User: The target is a DUF4252 domain-containing protein from Prevotellaceae.

Target sequence: MLTMLPIWGCAQAQQGLNVGALFDGKVVTKAQMRDAEVVEVKVKGRALSKYNLDFYRSYGFQATPEQKAKVDEMVERDRQNAVSSETTRKDGGTTVILTMTPDGPVNRFLCYIAKHNGKRTTLNVVYMEGRVRNIGELRRLIK

Starting nanobody, numbered sequentially: QVQLVESGGGLVQPGRSLRLSCAASGYNISFQIMAWYRQAPGKQRELVASILSPSSTDYADSVKGRFTISRDNGKNTVYLQMNSLKPEDTAVYYCNVFGSDYWGQGTQVTVSS

Advisor: All structures and binding outcomes here are computed predictions, not measurements.

User: The first trial puts alanine in place of Ile33, a CDR1 residue that packs against the target's Tyr51 and Tyr56 and hydrogen-bonds to the latter through its backbone. What happens?

Advisor: The swap is predicted to impair binding severely, leaving no reliable pose. A methyl group is probably too small to fill the space beside those rings.

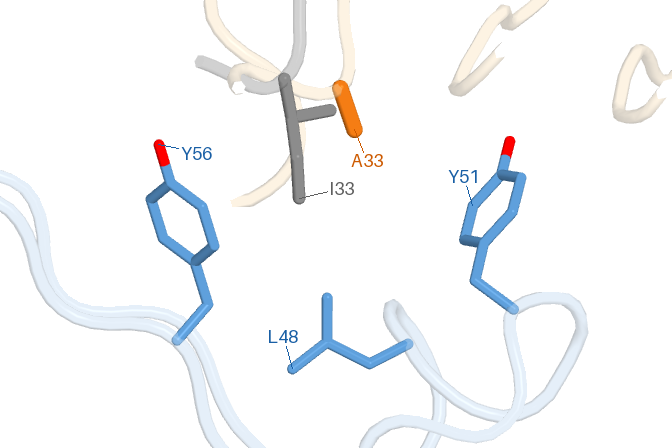
Alanine replacing Ile33 near target Tyr51 and Tyr56, with the old side chain gray, the new orange and target residues blue. In every panel, a dashed line is a polar contact in that particular model; only those that persist from model to model count as bonds in the text.

User: What about tryptophan in place of Ile33, with methionine in place of CDR3's Tyr102, which touches target Val39 and hydrogen-bonds to Val38's backbone?

Advisor: This variant is less likely to bind, by the model, so the starting design stays. Trp33 reaches target Val43, Ala47, Leu48 and Tyr51 but no longer packs against Tyr56. Met102 keeps only the Val39 contact. Tryptophan may fit awkwardly, though this trial cannot separate the swaps.

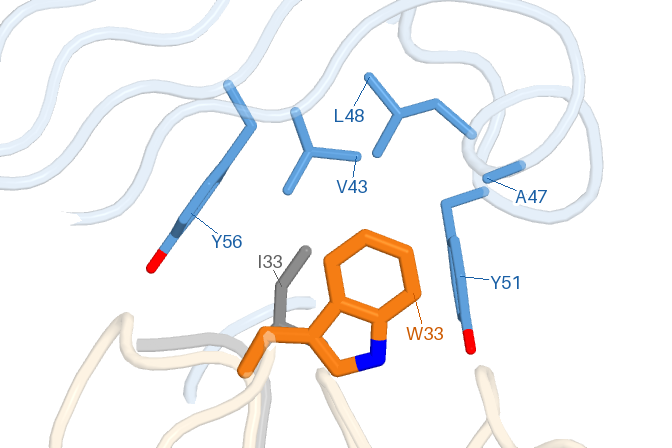
Tryptophan replacing Ile33, with target Val43, Ala47, Leu48, Tyr51 and Tyr56.

User: And phenylalanine in place of Leu52, which rests against target Tyr51 from CDR2?

Advisor: That is predicted to improve binding, giving a new best design so far. Phe52 keeps Tyr51 and adds target Met128, Leu138 and Leu141, while the binder's Ser53 and Ser56 gain hydrogen bonds to target Glu137. The larger ring likely fills a hydrophobic patch beyond leucine's reach.

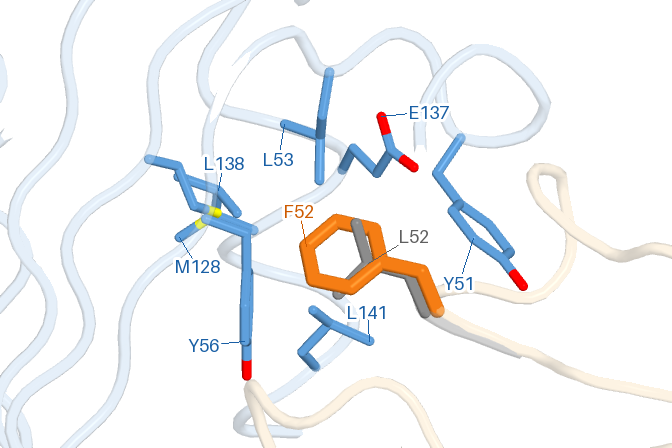
Phenylalanine replacing Leu52, with target Tyr51, Met128, Leu138 and Leu141.

User: Building on that, how does tyrosine fare in place of Phe98, the CDR3 residue against target Val43?

Advisor: Predicted binding is essentially unchanged, so Phe98 stays. Tyrosine makes the same contact, and its hydroxyl apparently finds no partner.

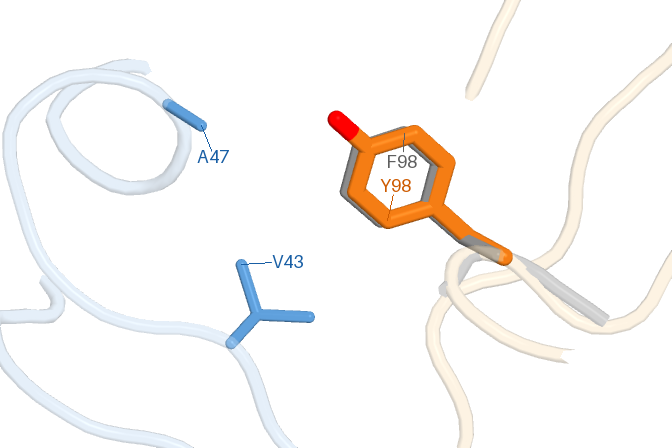
Tyrosine replacing Phe98, with target Val43 and Ala47.

User: Take threonine in place of CDR1's Asn28, with methionine in place of Tyr102. Asn28 touches target Ile113 and makes a backbone hydrogen bond to Asn124; Tyr102 now touches just Val39.

Advisor: By the model, this pair is more likely to bind, and both swaps join the best design so far. The new residues keep the same partners, so the contacts do not explain the gain, and neither swap alone can take the credit.

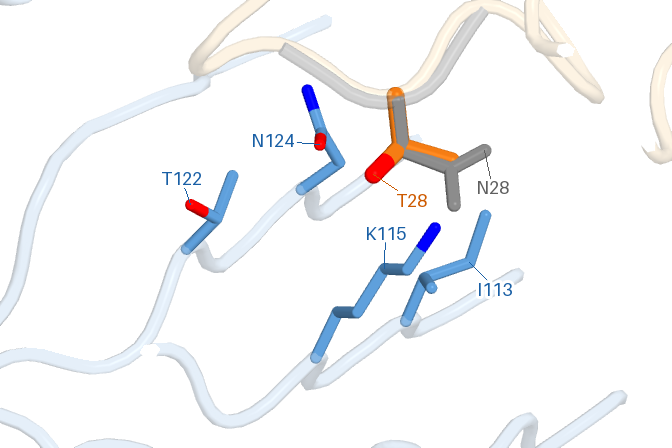
Threonine replacing Asn28, with target Ile113 and Asn124.

User: What of asparagine in place of Ile33, still against target Tyr51 and Tyr56, plus glutamate in place of CDR3's Ser100, which grazes target Val39, Glu40 and Val41?

Advisor: Together they are predicted to impair binding greatly, and the model finds no dependable pose. Both are dropped. Asparagine may suit the aromatic surface poorly, or glutamate may be repelled by target Glu40.

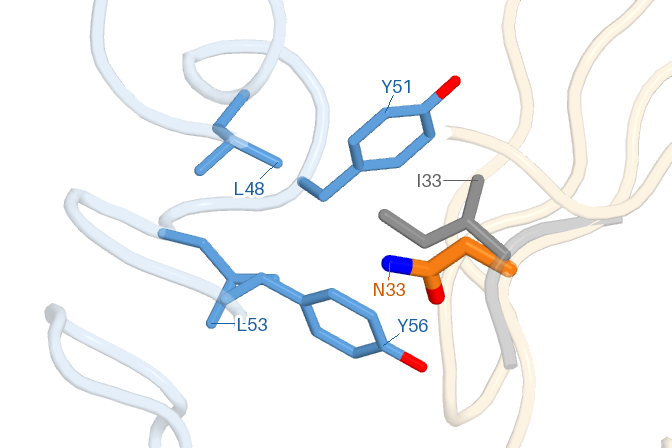
Asparagine replacing Ile33, overlaid on the earlier pose near target Tyr51 and Tyr56.

User: Asp58 in CDR2 packs against target Lys50 and forms a salt bridge with it. What does glutamate do in its place?

Advisor: It makes no real difference to predicted binding, and Asp58 remains. Glu58 touches the lysine without the salt bridge, suggesting that the bridge contributes little.

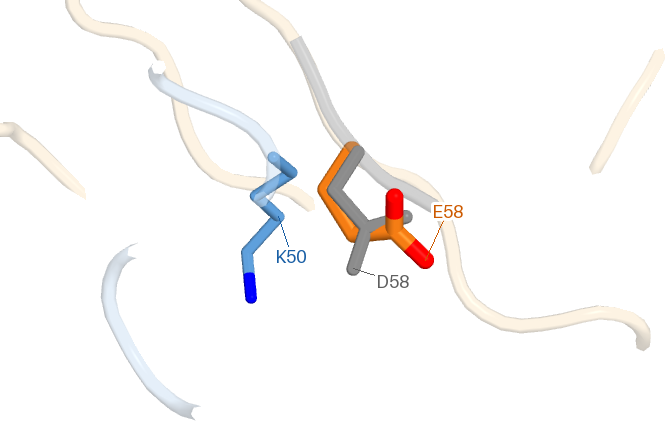
Glutamate replacing Asp58, beside target Lys50.

User: And tryptophan in place of Asp58, with threonine in place of CDR1's Gln32, which hydrogen-bonds to target Tyr56 and Ser58?

Advisor: The design is about as likely to bind, by the model, so neither is kept. Trp58 lies against Lys50, while Thr32 loses the hydrogen bonds and only brushes target Tyr56 and Asn124. The binder's Gly74 gains a backbone hydrogen bond with target Lys143. The lost bonds may be dispensable, or offset by the other changes.

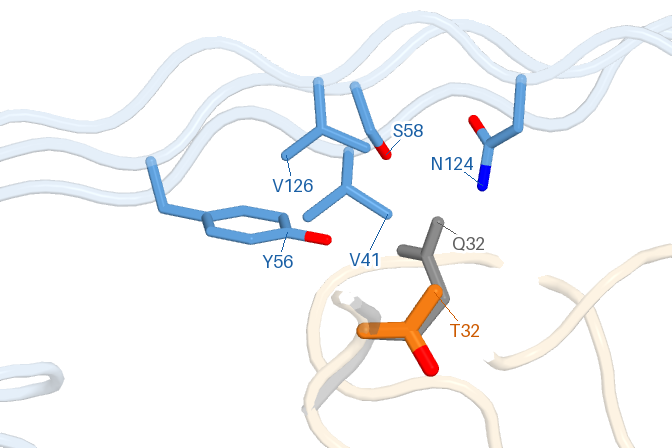
Threonine replacing Gln32, with target Tyr56, Ser58 and Asn124.

User: How about serine in place of Thr28, which has the contacts with target Ile113 and Asn124?

Advisor: Predicted binding holds steady, and Thr28 stays. Serine preserves both contacts, and the Gly74 bond appears again. Threonine's extra methyl seems to matter little.

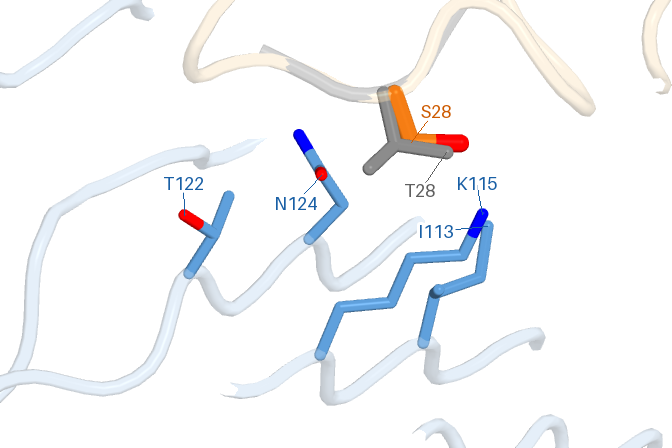
Serine replacing Thr28, with target Ile113 and Asn124.

User: Consider tyrosine in place of CDR1's Gly26, whose backbone hydrogen-bonds to target Gln62, and aspartate in place of CDR2's Ser55, which scarcely reaches target Glu137.

Advisor: These swaps are predicted to improve binding, and the best design so far takes both. Tyr26 keeps the backbone bond and adds packing against target Asn117, while Asp55 forms a salt bridge with target Arg140. Either the added surface or the charge pairing could be responsible, or both.

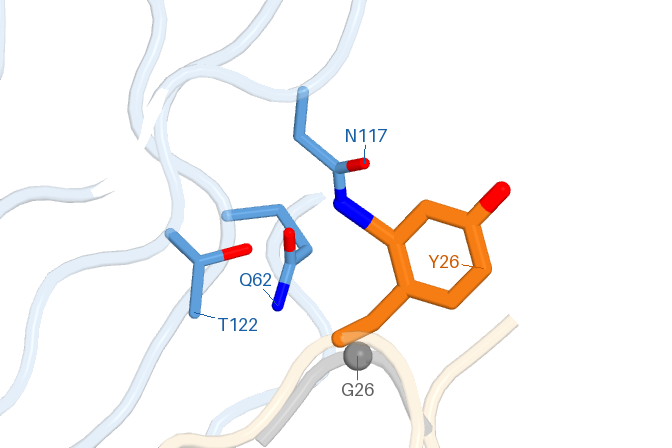
Tyrosine replacing Gly26, with target Gln62 and Asn117.

User: What follows from alanine in place of CDR1's Ser30, which hydrogen-bonds to target Leu141's backbone, and glycine in place of Asp58, the partner of Lys50?

Advisor: The binding prediction hardly moves, and neither is adopted. Ala30 only skims target Ile113 and Leu141, and Gly58 nearly loses touch with Lys50. Neither polar interaction appears essential.

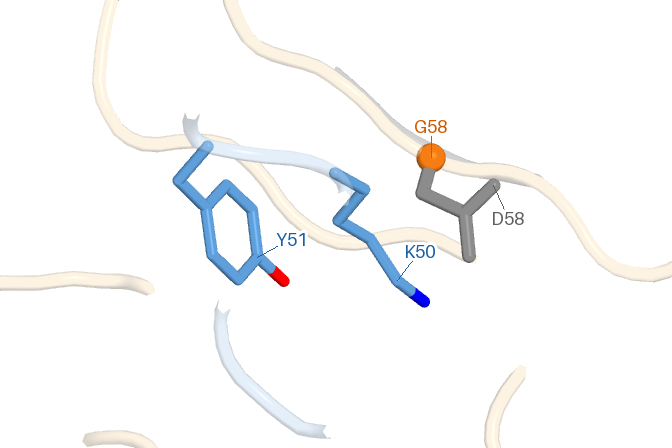
Glycine replacing Asp58, with target Lys50 and Tyr51.

User: Suppose glutamine goes in place of CDR1's Tyr27, which lies against target Val39, and valine in place of Ile33, beside the two target tyrosines?

Advisor: That design is far less likely to bind, by the model, with no trustworthy pose, and it is set aside. Both swaps remove hydrophobic surface, a plausible cause, but their shares are unknown.

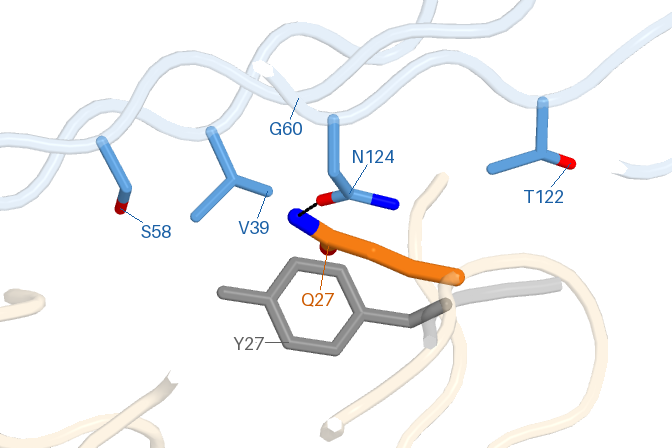
Glutamine replacing Tyr27, near target Val39.

User: What about histidine in place of CDR2's Ser53, which touches and hydrogen-bonds to target Glu137, and phenylalanine in place of Ser100, at the fringe of target Val39 to Val41?

Advisor: The pair is predicted to impair binding sharply and is discarded. His53 trades Glu137 for contact with target Leu141, and Phe100 packs against Val39 and Val41. The binder's Met102 loses Val39, and its Ser56 loses Tyr51. The added bulk may shift the loops, costing more than the new contacts supply.

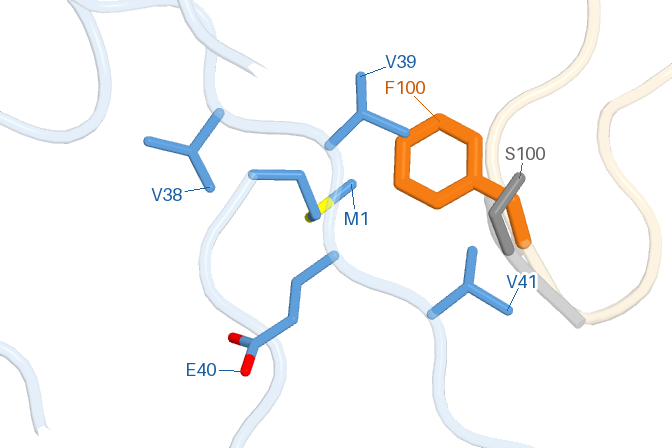
Phenylalanine replacing Ser100, with target Val39, Glu40 and Val41.

User: And serine in place of Asp58, by target Lys50, with proline in place of Met102, against target Val39?

Advisor: By the model, this variant is much less likely to bind, so neither carries forward. Ser58 hydrogen-bonds to Lys50, but Pro102 makes no lasting contact, and the binder's Thr28 loses its backbone bond to target Asn124. Since position 58 tolerates even glycine, proline is the likelier cause, perhaps by distorting CDR3.

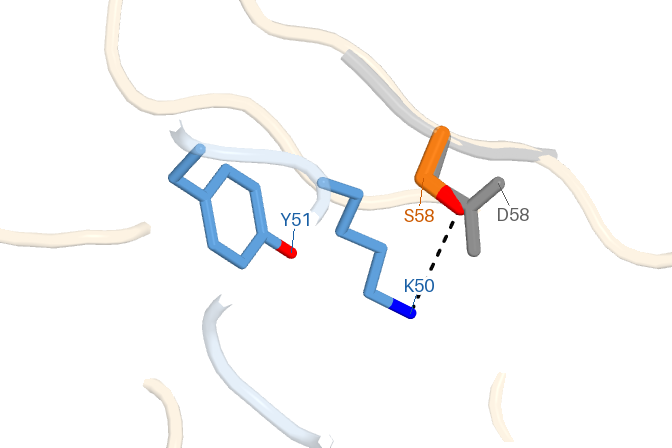
Serine replacing Asp58, with target Lys50 and Tyr51.

User: What happens with valine in place of Gln32, bonded to target Tyr56 and Ser58, and glutamate in place of Phe52, against target Tyr51, Met128, Leu138 and Leu141?

Advisor: They are predicted to impair binding heavily, no credible pose emerges, and both are rejected. Putting a charge into that hydrophobic patch is the likelier problem, since similarly shaped threonine is tolerated at position 32, though neither swap is isolated.

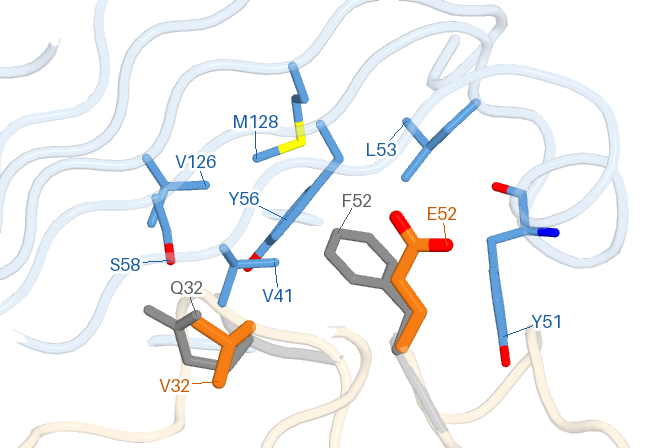
Glutamate replacing Phe52 and valine replacing Gln32, overlaid on the earlier pose near target Tyr51, Tyr56, Ser58 and Met128.

User: Which design is best overall?

Advisor: The one carrying Tyr26, Thr28, Phe52, Asp55 and Met102. It has a confidently modelled interface and is predicted to bind far better than the start.

Its sequence: QVQLVESGGGLVQPGRSLRLSCAASYYTISFQIMAWYRQAPGKQRELVASIFSPDSTDYADSVKGRFTISRDNGKNTVYLQMNSLKPEDTAVYYCNVFGSDMWGQGTQVTVSS

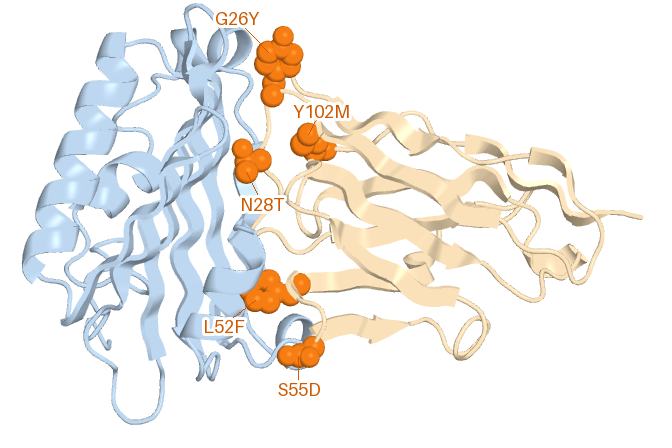
The whole final complex, target pale blue and binder pale orange, with side chains that differ from the start as orange spheres.

User: What does this target want from a binder?

Advisor: The predictions favor a hydrophobic core from CDR1 and CDR2: isoleucine at 33 against target Tyr51 and Tyr56, and phenylalanine at 52 against Tyr51, Met128, Leu138 and Leu141. The binder's Phe31 nestles among target residues including Ile97, Ile113, Val126 and Ile142, although no trial tests it.

Around that core, they favor binder Tyr26 by target Asn117 together with Asp55 opposite Arg140, and a small threonine or serine at 28 alongside Met102. The binder's Tyr27 and Met102 cover target Val39, and either phenylalanine or tyrosine at 98 suits Val43. Position 58 is permissive, and the hydrogen bonds from 30 and 32 look optional.

The clearest thing to avoid is shrinking Ile33. On the evidence of paired swaps, the predictions also disfavor tryptophan or asparagine there, a negative charge at 52, proline at 102, and enlarging Ser53 and Ser100 together.